Mutating a minibinder against a Flavihumibacter DsrE family protein

Target, the DsrE family protein: MNKYISTFVLALCLAGTGLKAQVTEPQVKNLQAVKHRVVIQLSSNDTLAWKGLMNNLKNLKEGWGDSVQVKVVAHGNGIQLLMAAKTTQLDNIRKFKAMGIDFVGCENTLREKKISKTEIIPEAGFVKMGVGEIILRQEDGWSYIKSGF

Starting binder, 74 residues: SFYELLRELLEREYPWLDPRDIRRNVRKVRRRLERAARRGELDRTTRVPLRFRDGTVLRVTIRPDGNVTVLWLR

The site centred on the target segment from Thr24 to Arg37. In the starting model, binder strand 3 paired with this segment through backbone hydrogen bonds: Gly66 with target Lys29 and Asn30, Val68 with Asn30 and Gln32, and Val70 with Gln32 and Val34. Binder helix 1 lay along the same stretch, and helix 2 met target Thr24 and Pro26. All structures and binding changes described here were computed, and none was measured at the bench. Each mutant was built on the best design so far, called the parent, and compared with it.

1. Leu6His/Arg38Tyr. Leu6, in helix 1, grazed target Leu31, while Arg38, in helix 2, had no steady target contact. The pair was predicted to strongly disfavor binding, and the starting design remained the parent. No reliable pose emerged. A polar histidine may have been a poor neighbour for Leu31, but its effect could not be separated from that of Tyr38.

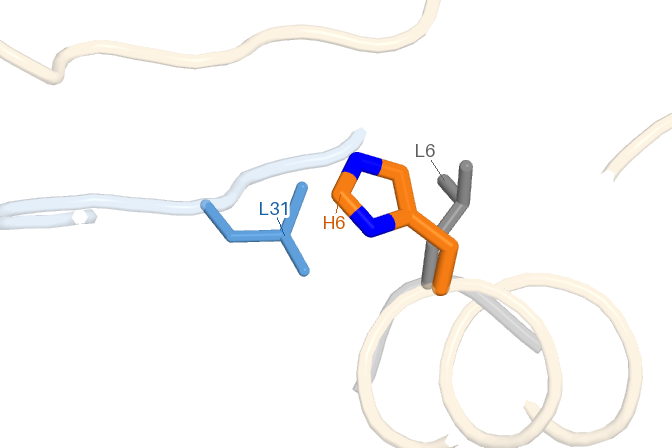
Leu6His beside target Leu31, with the mutant laid onto the parent's pose; in close-ups the old side chain is gray, the new one orange and target residues blue. Only one of the repeated predictions is pictured each time, with dashes for its possible hydrogen bonds; the description keeps to bonds found in a majority of the models.

2. Leu6Met. This mutation changed only the leucine that grazed target Leu31. The mutant came out level with the parent in the prediction and was not kept. Met6 touched Leu31 just as lightly, suggesting that one hydrophobic side chain of similar size could stand in for another here.

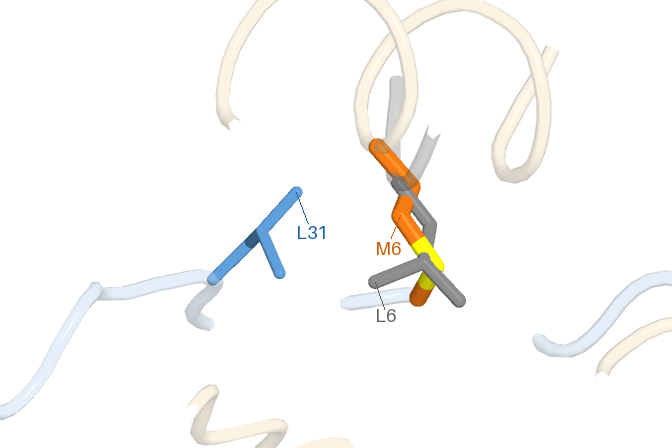
Leu6Met beside target Leu31.

3. Leu10Ile/Leu71Ala. Leu10, in helix 1, had no lasting contact with the target; Leu71, in strand 3, packed against target Val34 and Arg37. Predicted affinity came out about even, so the parent stood. Ile10 stayed out of the interface, and Ala71 kept Val34 but no longer reached Arg37. The extra reach of leucine therefore seemed dispensable.

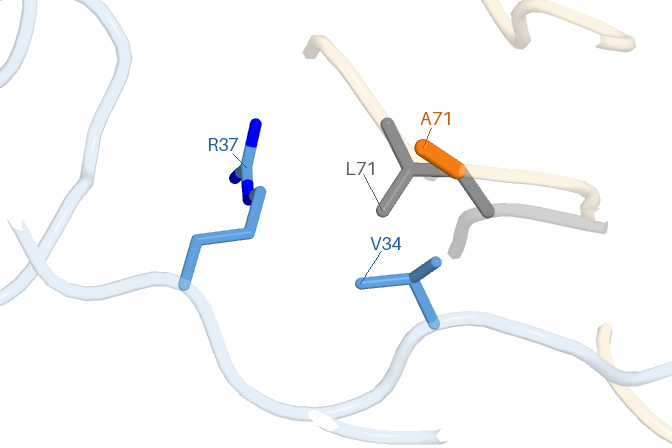
Leu71Ala with target Val34 and Arg37.

4. Phe2Leu/Glu34Arg/Asn67Thr/Leu71Pro. Phe2, in helix 1, packed against target Pro26 and Val28 and hydrogen-bonded to Glu25 through its backbone. Glu34, in helix 2, rested on target Thr24. In strand 3, Asn67 brushed target Asn30, and Leu71 lay against Val34 and Arg37. The set heavily disfavored modelled binding and was dropped. The binder could not be placed with confidence. Losing the aromatic ring may have loosened helix 1, or a proline next to Val70 may have distorted the strand pairing; no single mutation could be blamed.

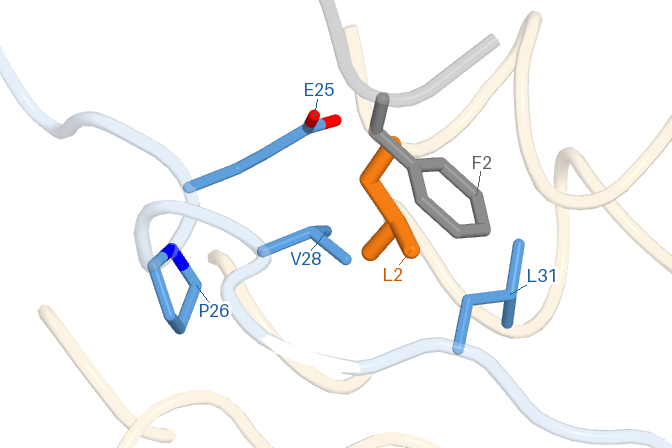
Phe2Leu with target Glu25, Pro26, Val28 and Leu31.

5. Glu34Asn. The helix 2 glutamate had packed against target Thr24. This mutant was computed to finish level with the parent, which was retained. Asn34 formed hydrogen bonds with Thr24, including its backbone. Such bonds may have done little more than replace those the same groups made with water.

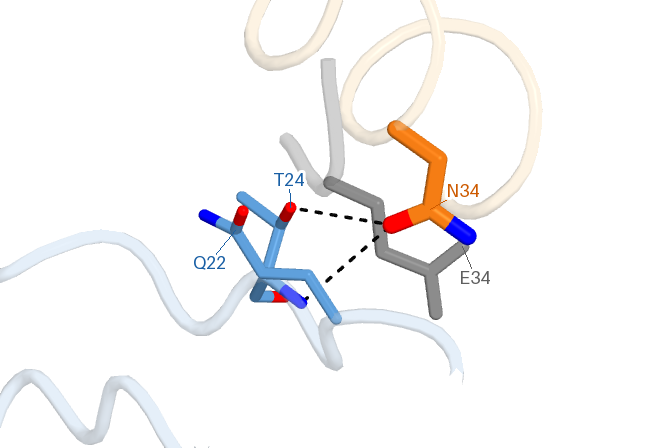
Glu34Asn with target Gln22 and Thr24.

6. Leu5Lys/Leu33Asn/Asn67His/Trp72Pro. Leu5, in helix 1, grazed target Leu31, and Leu33, in helix 2, packed on Pro26. Asn67 and Trp72, in strand 3, made only glancing contact with target Asn30 and Val34, respectively. Predicted affinity came out far ahead, and this mutant became the parent. Lys5 and Asn33 kept their predecessors' contacts. His67 packed against target Asn30 and Asp66 and hydrogen-bonded to Asp66, while the Pro72 backbone hydrogen-bonded to target Arg37. Elsewhere, binder Arg63 in strand 2 packed on target Met99 and bonded to the backbones of Ala98 and Met99, and binder Arg59 no longer sat near the like charge of Arg37. The broader polar interface and reduced repulsion plausibly explained the gain, though this mutant alone could not apportion credit.

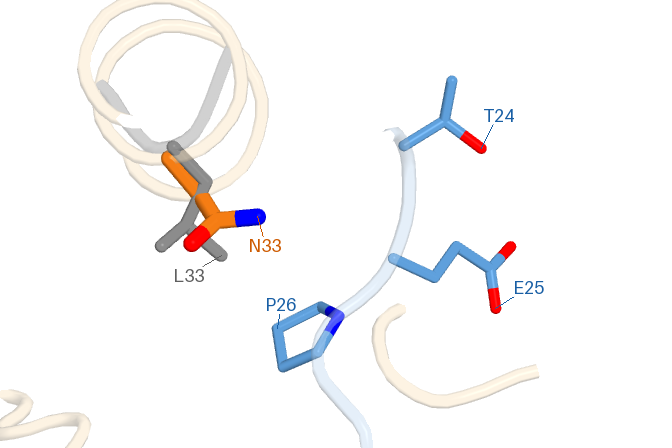
Leu33Asn with target Thr24, Glu25 and Pro26, the old binder laid onto the new pose.

7. Leu42Phe/Gly66Tyr/Val68Asn/Arg74Asn. Leu42, in a loop, brushed target Val23, and the terminal Arg74 had no steady partner. Gly66 and Val68 paired with the target backbone, and Val68 also packed on target Val28 and Leu31. These mutations were predicted to strongly disfavor binding and were discarded. The model gave no dependable pose. The strand mutations were the likeliest suspects: tyrosine added bulk where the backbones met, and asparagine put a polar group against hydrophobic side chains.

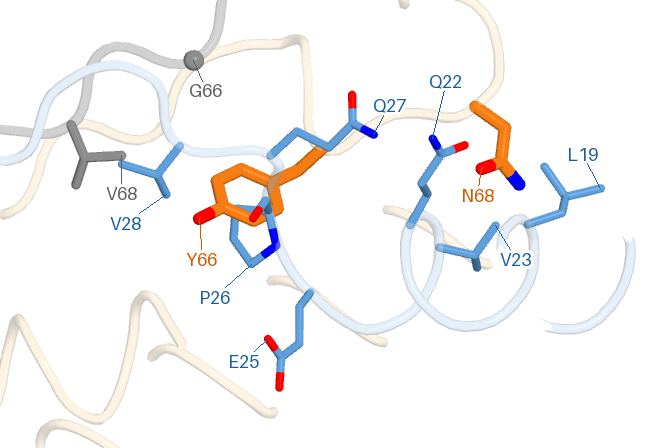
Val68Asn and Gly66Tyr, laid onto the parent's pose, with target residues including Leu19, Val23, Pro26 and Val28.

8. Tyr3Gly/Leu71Val. In the parent, Tyr3 of helix 1 packed on target Glu25 and Pro26, and Leu71 on target Val34, Arg37 and Gln69. The mutant fell behind in the prediction and was not kept. Gly3 lost steady contact, and Val71 retained only Val34. Binder Arg30 gained a salt bridge to target Glu25, while Arg63 lost its bond to the Ala98 backbone. Since shortening residue 71 had been tolerated in mutant 3, the missing tyrosine ring, or glycine's tendency to weaken helices, seemed the more likely cause.

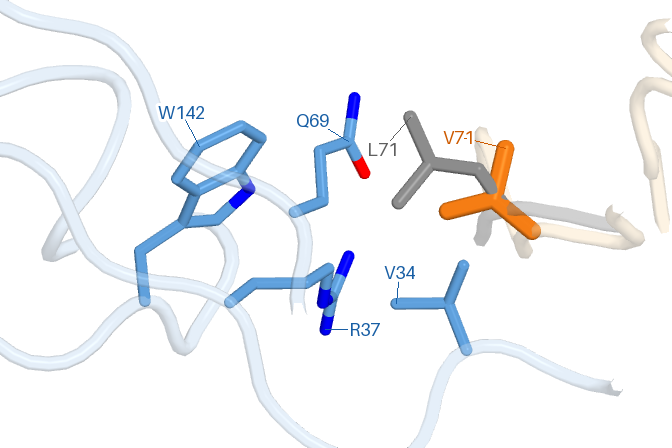
Leu71Val with target Val34, Arg37, Gln69 and Trp142.

9. Leu9Phe/Glu13Asp. Both lay in helix 1, where Leu9 packed against target Leu31 and Gln32, and Glu13 packed on Ala33 and formed a salt bridge with Lys35. Computed affinity came out far behind, leaving the parent in place. Phe9 kept the leucine's partners and added Ala33, but Asp13 only grazed Ala33 and lost the salt bridge. The Pro72 bond to target Arg37 also disappeared. Aspartate was probably too short to reach Lys35, although the larger ring could also have displaced the helix.

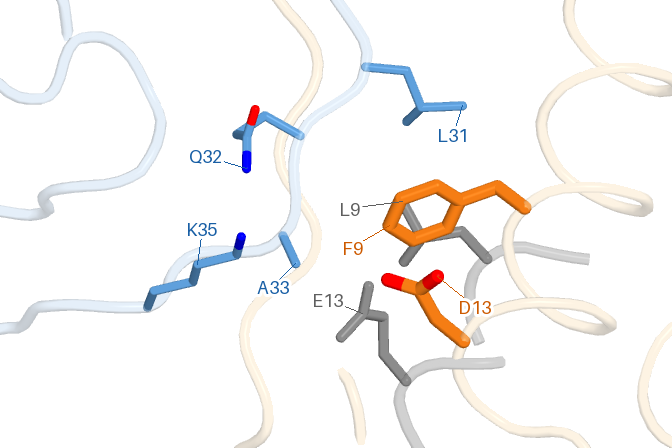
Leu9Phe and Glu13Asp with target Leu31, Gln32, Ala33 and Lys35.

10. Glu34Asn/Leu71Ala. Glu34 now only brushed target Thr24, and Leu71 still packed on Val34, Arg37 and Gln69. Together the mutations favored predicted binding, and both were carried into a new parent. Asn34 touched Thr24 lightly, and Ala71 kept only Val34. The Pro72 hydrogen bond to target Arg37 was lost, but the backbone of binder Arg74 now bonded to target Arg37 and Trp142. A smaller residue 71 may have let the tail settle closer. Both mutations had appeared in neutral mutants of the starting design, so the benefit apparently depended on their combination or on the changes from mutant 6.

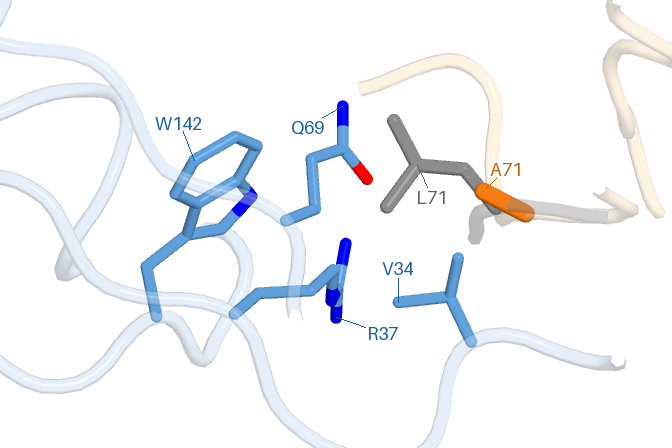
Leu71Ala with target Val34, Arg37, Gln69 and Trp142.

11. His67Asn. This restored the starting residue where histidine had packed on target Asn30 and Asp66 and hydrogen-bonded to Asp66. The model placed the mutant far behind the parent, so His67 stayed. Asn67 merely grazed both partners; binder Arg63 also lost its packing on target Met99, and Arg74 its bond to Trp142. This single mutation showed that His67 mattered in this background, probably because its ring offered both a packing surface and a hydrogen-bond donor within reach of the carboxylate.

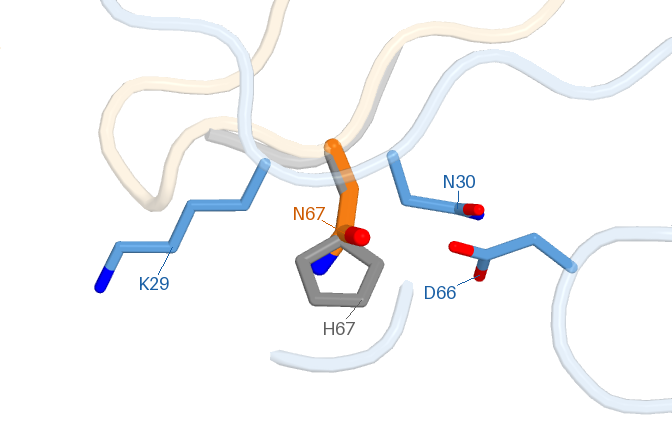
His67Asn with target Lys29, Asn30 and Asp66.

12. Arg30Leu/Arg63Ile/Val68Gln/Arg74Gln. Arg30, in helix 2, had no steady contact. Arg63 formed a salt bridge with target Asp66, packed on Met99 and bonded to its backbone. Val68 paired with the target strand and packed on Val28 and Leu31, and the Arg74 backbone bonded to target Arg37 and Trp142. Predicted affinity came out far below the parent's, and the set was dropped. No trustworthy pose was found. Isoleucine could not supply the polar bonds of Arg63, and glutamine was a poor match for the hydrophobic neighbours of Val68; either might have contributed.

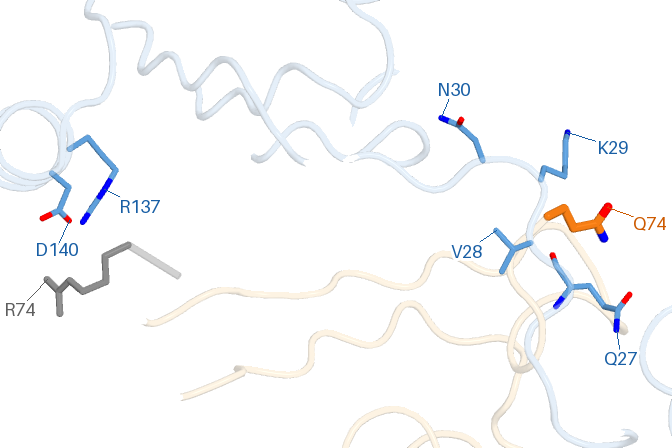
Arg74Gln, laid onto the parent's pose, with target residues including Val28, Lys29, Arg137 and Asp140.

13. Pro72Glu. Pro72, near the end of strand 3, packed against target Arg37. Replacing it was predicted to strongly disfavor binding, and proline was retained. Glu72 made a backbone hydrogen bond to Arg37 but no salt bridge, despite the opposite charges. Binder Arg74 lost its bonds to target Arg37 and Trp142, and Arg63 lost its salt bridge to Asp66. Proline's restricted backbone had probably helped hold the tail in position.

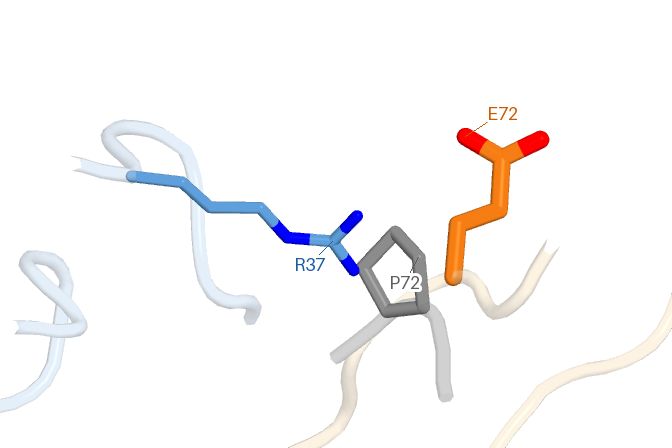
Pro72Glu with target Arg37.

14. Lys5Arg/Leu9Ser/Val68Leu/Thr69Asn. In helix 1, Lys5 grazed target Leu31, and Leu9 packed on Leu31 and Gln32. In strand 3, Val68 paired with the target backbone and packed on Val28 and Leu31, while Thr69 lay against target Val34 and Asp66. The mutant trailed the parent by a wide margin in the prediction and was set aside. Its pose was unresolved. Serine removed hydrophobic surface beside Leu31, and the strand lost the β-branched residues at 68 and 69, a type that favors extended backbones. These were plausible causes, but none was isolated.

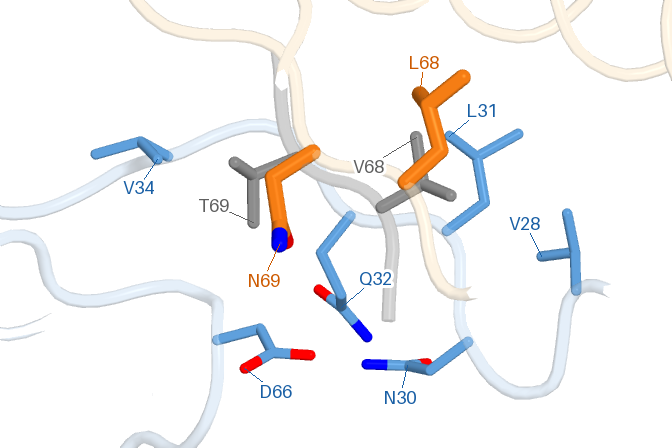
Val68Leu and Thr69Asn, laid onto the parent's pose, with target Val28, Asn30, Leu31, Gln32, Val34 and Asp66.

15. Asn34Glu/Pro72His. Asn34 lightly touched target Thr24, and Pro72 packed on Arg37. Modelled affinity came out far behind, and neither mutation was kept. Glu34 had no steady contact. His72 bonded to Arg37 through its backbone, while binder Arg74 again lost its bonds to target Arg37 and Trp142. The resemblance to mutant 13 pointed to the loss of proline, though Glu34 may have shared in the effect.

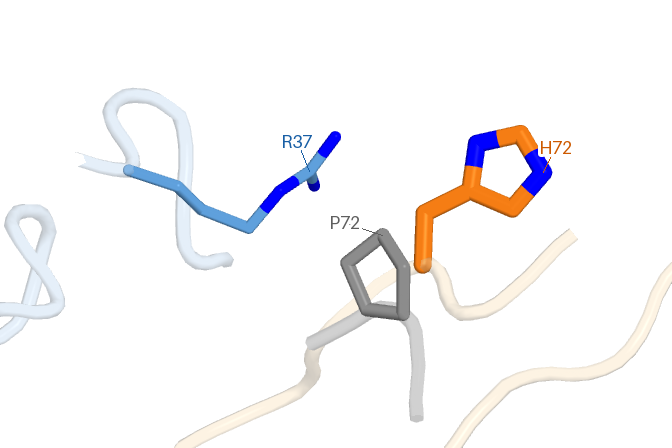
Pro72His with target Arg37.

16. Leu42Gly. This loop leucine had no steady target contact in the parent. The mutation favored predicted binding and was kept. Gly42 did not engage the target either, and binder Asn33 lost a hydrogen bond to the target Thr24 backbone. The contacts did not explain the gain.

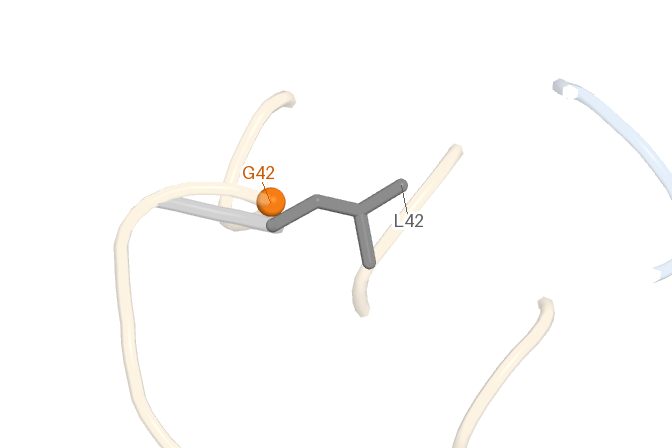
Leu42Gly, with no target residue close enough to be drawn.

Mutant 16 was the best design overall. It carried Leu5Lys/Leu33Asn/Glu34Asn/Leu42Gly/Asn67His/Leu71Ala/Trp72Pro, had a confidently modelled interface and was predicted to bind far better than the starting design.

Final binder: SFYEKLRELLEREYPWLDPRDIRRNVRKVRRRNNRAARRGEGDRTTRVPLRFRDGTVLRVTIRPDGHVTVAPLR

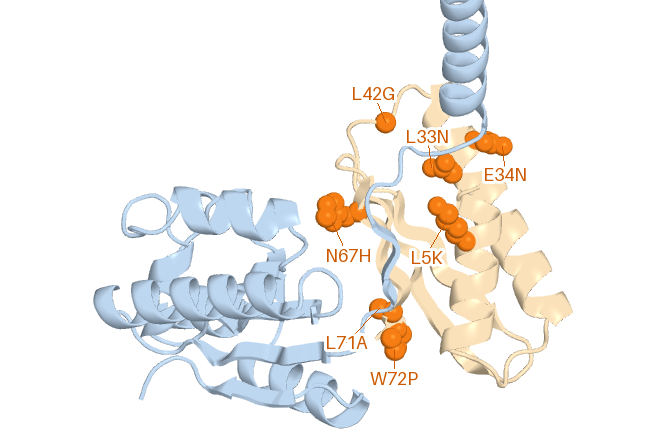
The whole final complex, with the target pale blue, the binder pale orange and side chains that differ from the start as orange spheres.

The predictions favored a binder that paired a strand with target Lys29 to Val34, using Gly66, Val68 and Val70, with a compact hydrophobic side chain at 68. Alongside it, they favored a helix covering target Pro26, Val28 and Leu31, with aromatic Phe2 and Tyr3 and aliphatic residues at 6 and 9. Leucine and methionine served equally at 6, and Glu13 had the length to reach target Lys35. Support for most of these positions came from contacts and combined mutations.

The clearest single-mutation evidence favored His67 against target Asn30 and Asp66, Pro72 beside target Arg37 and, for reasons unknown, Gly42 in the loop. Binder Arg63 supplied a long, positive side chain for target Asp66 and Met99, and a small alanine sufficed at 71. The predictions argued against asparagine at 67 and against giving up Pro72. Less certainly, they argued against bulk at 66, replacing Val68, proline at 71, shortening Glu13, and stripping rings or hydrophobic surface from the contact face of helix 1.